The target is the peptide methionine sulfoxide reductase MsrB.

Target sequence: MADPKHKSEREWSEELTPQQYHVLREKGTERPFSGEYDEFFEQGEYVCAGCGQKLFASDAKYSSGCGWPAFTRPSMGDAVAEHRDTTHGMIRTEVTCAKCDGHLGHVFPDGPVDQGGLRYCINSAALEFSGDTTDNKGE

Starting nanobody sequence: QVQLVESGGGLVQSGDSLRLSCTASGRFFSGYDLGWYRQAPGKRRELVADIKTNGNTIYADSVKGRFTISRDNTKDTVYLQMNSLKPEDTAVYYCNALLDPTMFNYWGKGTQVTVSS

A model of the two together, with the target as the first chain:
Amino acid sequence: MADPKHKSEREWSEELTPQQYHVLREKGTERPFSGEYDEFFEQGEYVCAGCGQKLFASDAKYSSGCGWPAFTRPSMGDAVAEHRDTTHGMIRTEVTCAKCDGHLGHVFPDGPVDQGGLRYCINSAALEFSGDTTDNKGE
Amino acid sequence: QVQLVESGGGLVQSGDSLRLSCTASGRFFSGYDLGWYRQAPGKRRELVADIKTNGNTIYADSVKGRFTISRDNTKDTVYLQMNSLKPEDTAVYYCNALLDPTMFNYWGKGTQVTVSS
Repeated sequence: MADPKHKSEREWSEELTPQQYHVLREKGTERPFSGEYDEFFEQGEYVCAGCGQKLFASDAKYSSGCGWPAFTRPSMGDAVAEHRDTTHGMIRTEVTCAKCDGHLGHVFPDGPVDQGGLRYCINSAALEFSGDTTDNKGE
Repeated sequence: QVQLVESGGGLVQSGDSLRLSCTASGRFFSGYDLGWYRQAPGKRRELVADIKTNGNTIYADSVKGRFTISRDNTKDTVYLQMNSLKPEDTAVYYCNALLDPTMFNYWGKGTQVTVSS
């Protein structure tokens, strides 16, 4: 019975690449237009690179032009957690994996209006893609 | 509200230099990582140069040694000095200001740089 919320930072640093650790555990941001999944639209699903939880599906992915993978919604409402900060007159809402607390990115209220108005802006380094319509029950 | 305005683009010949500038409306840059990106027709937008709040810089391999990014926070301006220009540097150049780690950023409208052979 694995509980990723009890994994030590040493364990994380040994399991993750340096860039994955920087994003997931240190809340870093990859540079815009640098990530593997920025202009990537293959059919499939995206799991947390840290713990394998399903987070997003390709049917919610869209081209926002902002330089990071963008989604209109998570695959399930409880797959992610949101942490708001409004201290600078702007909504800045961190998005984390609900299973392992890994930092994923941020959500903004400037998404497609006809799909709920939200843009989940997610670091590629926080995600791993599972790339076909056959269910790959790995994680 | 912040707007970024690029200037300094144009048509030049191979081997020439240009200096791009990007100025923010409103005082603000001191907390932001600043960058120049470019997008050629049919290609993805790519990082050209980035300068962090602490002054550290990063350059794309294709421009290293030819381009220099700098910032002047007292003028809310970031610069890109482009020397020894080549036709493959032809692109729209965009200014970016990123409030790390929030993924909140601003983009300019871009300035065209065209380098003829």

Every structure and every effect on binding described here comes from computation, with nothing measured at the bench.

The first design makes L98S and M103I in the nanobody's CDR3, and the modelled interface deteriorates sharply. In the starting design, which serves as the template, L98 lies against target W68, while M103 nestles among target residues including T29, W68 and C121. The variant cannot be placed reliably. A small polar serine and a shorter, branched isoleucine may both fit this surface poorly, and neither is kept.

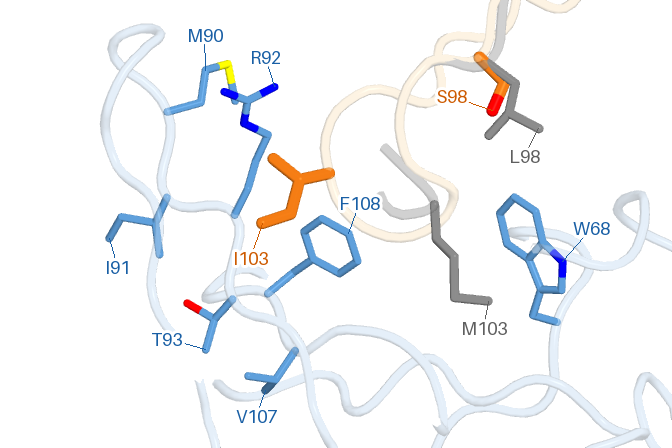
L98S and M103I are overlaid on the template's pose near target W68, M90, R92 and F108, with old side chains gray, new ones orange and target residues blue. Only one of the repeated predictions is pictured each time, with dashes for its possible hydrogen bonds; the text counts only contacts that most of the models share.

With T102P and N105V, also in CDR3, the modelled interface deteriorates. The template's T102 rests on target R92 and makes a backbone hydrogen bond to target H106, and its N105 touches target W68. Proline could distort the loop's backbone, but the new pose is uncertain and the valine may share the blame.

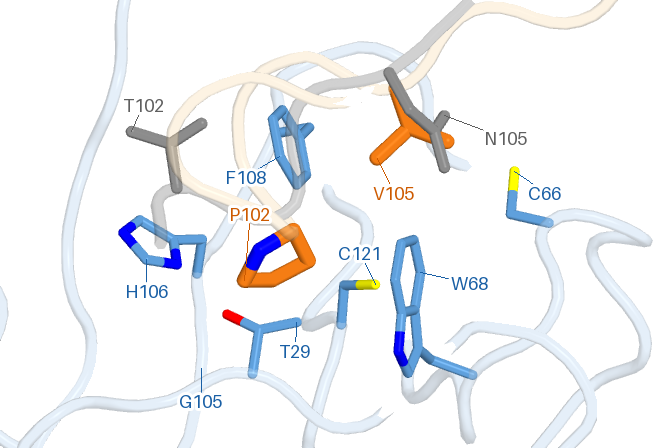
T102P and N105V are superimposed on the template's pose, beside target C66, W68 and H106.

Combining N96T, L98V and T102E makes the modelled interface deteriorate severely. Before the edits, binder N96 only grazes target P32, while L98 and T102 meet target W68 and R92. Glutamate might seem a natural partner for that arginine, but no dependable pose emerges to support the pairing. The template stands.

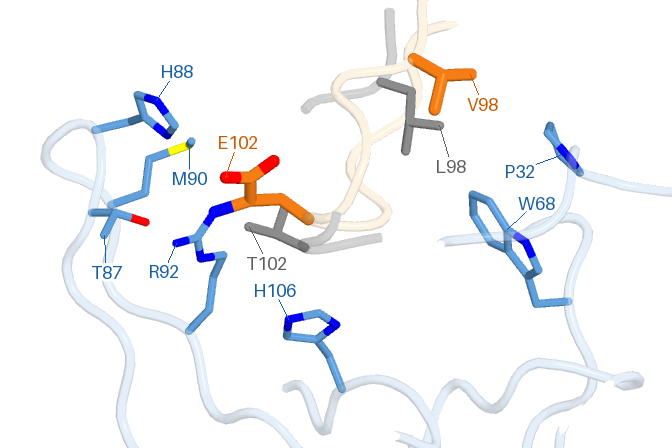
T102E and L98V are shown with target P32, W68, H88 and R92.

I58L in CDR2 and F104N in CDR3 leave the modelled interface essentially unchanged. Either side chain at binder position 58 merely brushes target R31. Asparagine at 104 trades the ring's packing on target M90 for glancing contacts with M90, R92 and F108, and framework R44 now meets target E39. The ring seems dispensable, though the edits are not adopted.

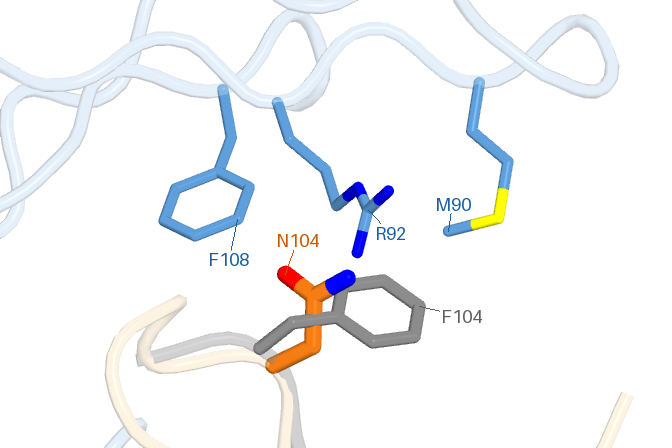
F104N is shown beside target M90, R92 and F108.

On its own, L98F causes the modelled interface to deteriorate greatly. Leucine here contacts target W68, and an aromatic ring would seem a reasonable neighbour for tryptophan, yet the variant has no trustworthy pose. Perhaps the loop in this template cannot accommodate the extra bulk. The edit is set aside.

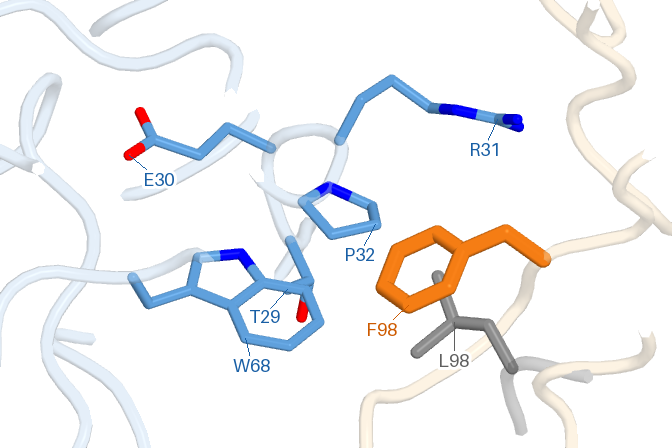
L98F appears with target T29, E30, R31, P32 and W68.

After P101D, the modelled interface holds about level. Aspartate keeps this CDR3 position's backbone hydrogen bond to target T29, adds one to target R92 and also bonds to target H88. Elsewhere, binder R44 forms a salt bridge with target E39. The contacts do not explain why these additions bring no net gain, and the template is retained.

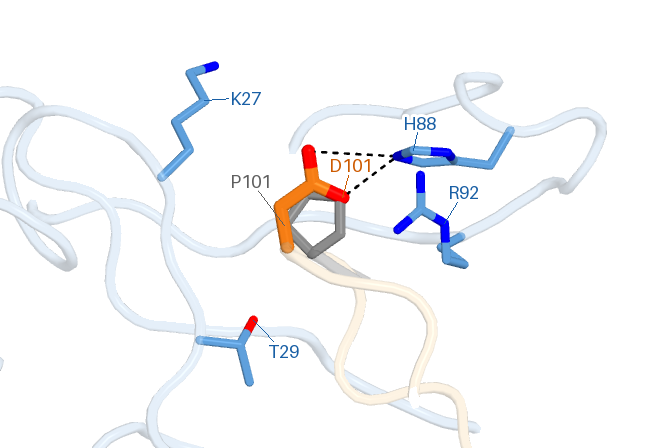
P101D is drawn with target K27, T29, H88 and R92.

The next design carries D50T, D100E and M103G, and its modelled interface deteriorates badly. In the template, D50 in CDR2 forms a salt bridge with target R31, D100 hydrogen-bonds to target T29, and M103 sits against target W68 and C121. The edits remove a charge, lengthen an acid and delete a side chain. Any of these could matter, and there is no reliable pose to inspect.

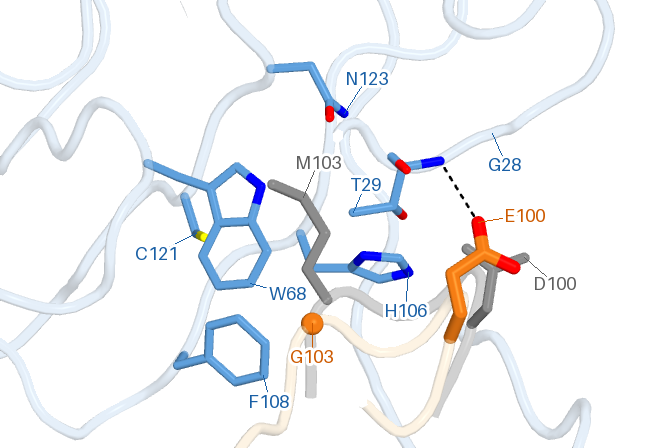
M103G and D100E are shown among target T29, W68, F108 and C121.

L99M, D100E and T102G together also make the modelled interface deteriorate steeply. Binder L99 scarcely reaches target R92, so the likelier costs are disturbing the bond from D100 to target T29 and losing threonine's packing on R92. This is inferred from the old contacts, since the variant's placement is uncertain. The starting design remains the template.

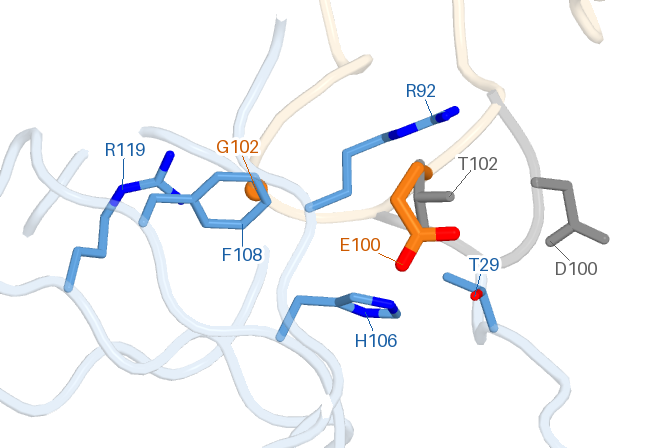
T102G and D100E are laid onto the template's pose near target T29, R92 and H106.

With P101G alone, the modelled interface improves. Glycine preserves the backbone hydrogen bond to target T29 and adds one to target R92. Aspartate does that too without benefit, so the explanation may lie in wider adjustments that a more flexible loop allows. Binder D33 gains a backbone hydrogen bond to target R31, and framework Y37 bonds to R31 and to the backbone of target P32. Binder K52 no longer holds its positive charge close to R31, although T102 loses its bond to target H106. This design becomes the template.

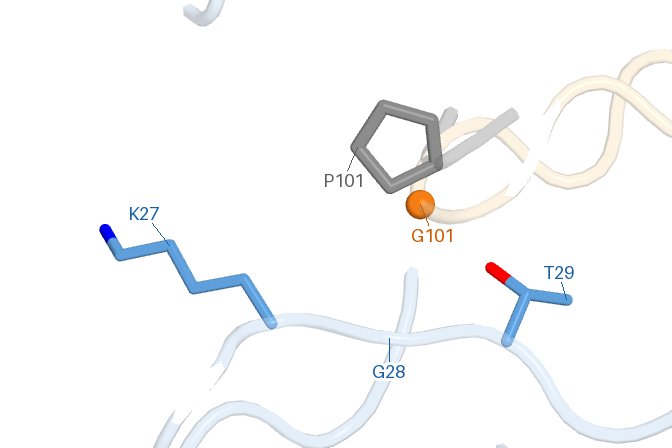
P101G is shown next to target K27, G28 and T29.

Adding G35S, D50Y and T102I makes the modelled interface deteriorate markedly. G35 in CDR1 only skims target R31, but D50 pairs with that arginine's charge, which tyrosine cannot do. In this template, T102 lies against target H88, M90 and R92, with backbone bonds to target T29 and R92. The lost salt bridge is a plausible cause, but the variant has no credible pose, and it is dropped.

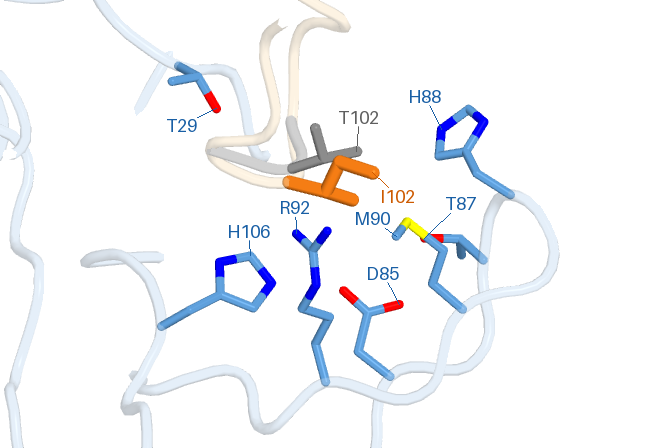
T102I appears among target T29, H88, M90 and R92.

When L34Y, L98F and N105Y enter together, the modelled interface improves. In CDR1, Y34 makes a backbone hydrogen bond to target R31, which leucine hardly touches. F98 keeps the contacts with target T29, R31 and W68 and extends to E30 and P32. Where N105 meets only target W68, Y105 also covers target P32 and F33 and hydrogen-bonds to the backbone of C66.

Broad rings plausibly suit this patch of proline and aromatic side chains. Yet L98F alone is very damaging in the starting design, so its effect appears to depend on context, perhaps on G101 or the accompanying tyrosines. All three edits pass into the template.

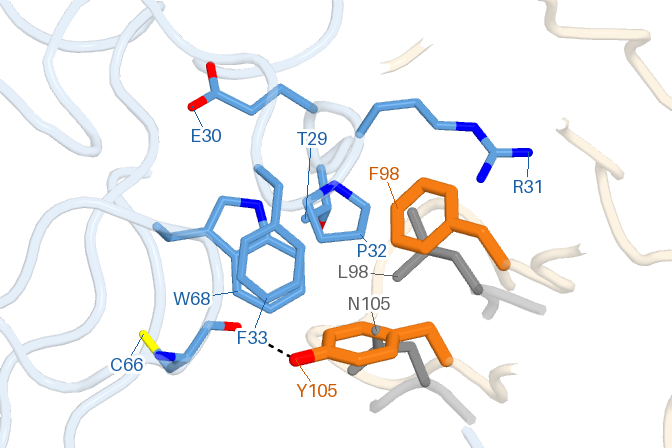
L98F and N105Y are drawn with target R31, P32, F33, C66 and W68.

The modelled interface deteriorates with K52E and F104V. Neither lysine nor glutamate at CDR2 position 52 makes a lasting target contact here. V104 settles against target M90, whereas F104 only grazes target W68, and framework L47 loses its contact with target R31. These small shifts do not clearly explain the decline, and the pair is not kept.

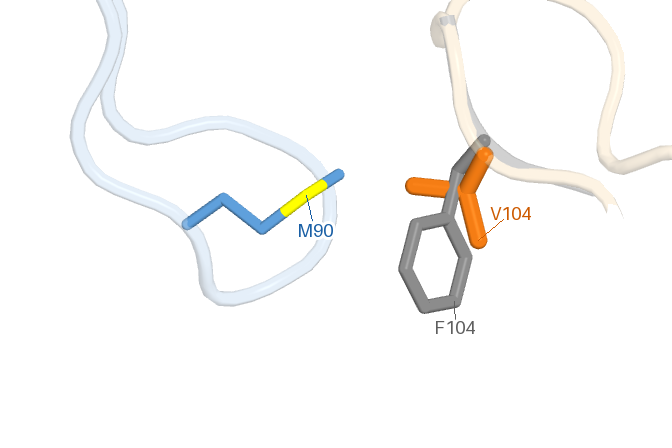
F104V is shown beside target M90.

M103Q paired with F104V gives a design whose modelled interface improves. The template's M103 contacts target T29, W68, F108 and C121. Glutamine stays against W68 and F108 while hydrogen-bonding to target R92 and H106, suggesting that this site suits a side chain of similar length with a polar tip. V104 only brushes target M90, and binder N96 gains a backbone hydrogen bond to target R31. The contacts point toward glutamine, but neither edit is tested alone. Both join the template.

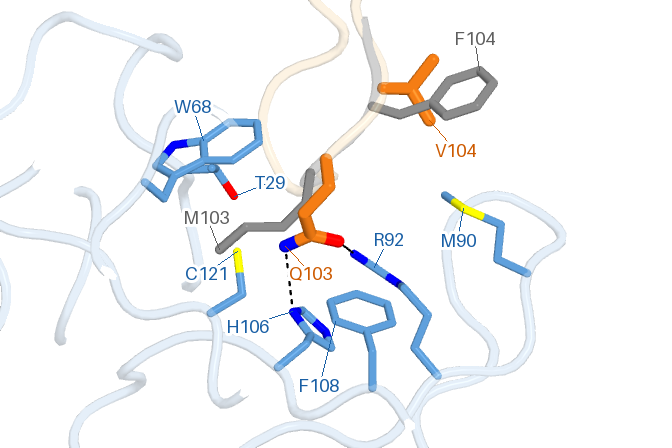
M103Q and F104V appear with target W68, M90, R92, H106 and F108.

K52E and N56G, both in CDR2, make the modelled interface deteriorate sharply. Neither original residue has a stable target contact, nor does the new glycine. E52 does form a salt bridge with target R31, but binder Y37 and N96 lose their hydrogen bonds to that arginine. The added acid may disrupt an arrangement that already serves R31 well, or glycine may loosen CDR2. The template is unchanged.

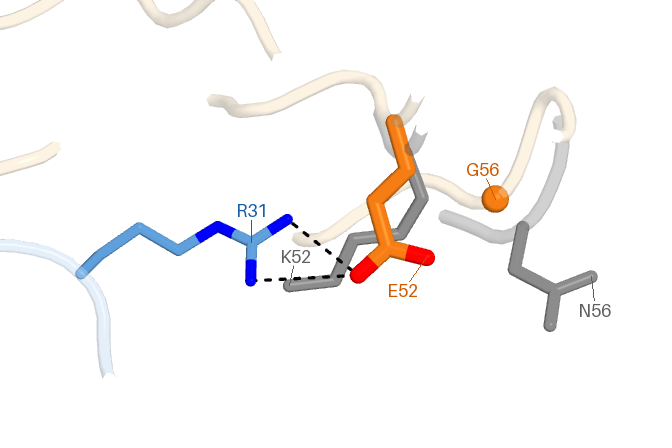
K52E and N56G are shown with target R31.

With D50Y, F98L and L99V, the modelled interface deteriorates heavily. Binder L99 has no persistent target contact, but D50 supplies the salt bridge to target R31, and F98 spans target T29 through P32 as well as W68. Losing the charge, the ring or both is the likely cause, though the variant cannot be positioned with confidence. These edits are discarded.

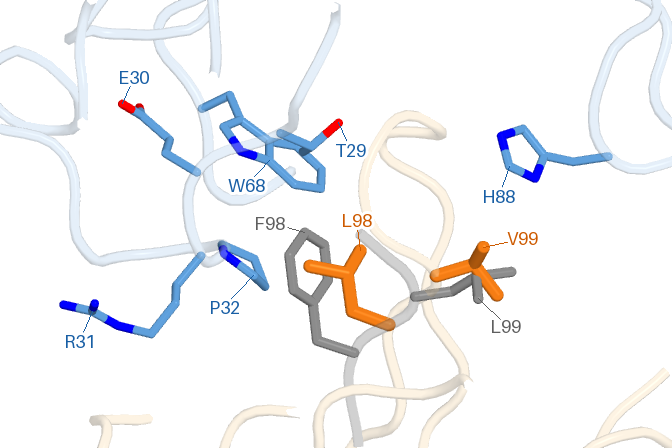
F98L and L99V are drawn with target T29, R31, P32, W68 and H88.

The best design overall carries L34Y, L98F, P101G, M103Q, F104V and N105Y. Its modelled interface improves greatly over the start and is predicted with confidence.

Final sequence: QVQLVESGGGLVQSGDSLRLSCTASGRFFSGYDYGWYRQAPGKRRELVADIKTNGNTIYADSVKGRFTISRDNTKDTVYLQMNSLKPEDTAVYYCNAFLDGTQVYYWGKGTQVTVSS

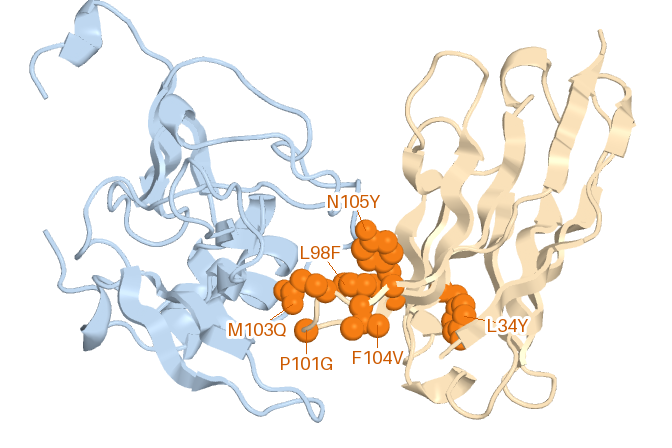
The whole final complex shows the target in pale blue and the binder in pale orange, with side chains that differ from the start as orange spheres.

The predictions favor a binder that surrounds target R31 with an acid at position 50, hydrogen bonds from Y37 and N96, and packing from L47. They favor aromatic side chains at binder positions 98 and 105 over target P32 and W68, with Y105 and framework W107 against target F33. Within CDR3, the preferred combination is aspartate at 100, glycine at 101 and threonine at 102, all hydrogen-bonded to target T29, followed by a glutamine at 103 that reaches target R92 and H106. Position 104 appears not to need a ring.

The predictions argue against putting phenylalanine at 98 without supporting changes, or a smaller residue than leucine there. Designs that replace D50, D100 or T102, put isoleucine or glycine at 103, or add an acid at 52 also fare worse, although those edits always come with others, so their individual costs remain uncertain.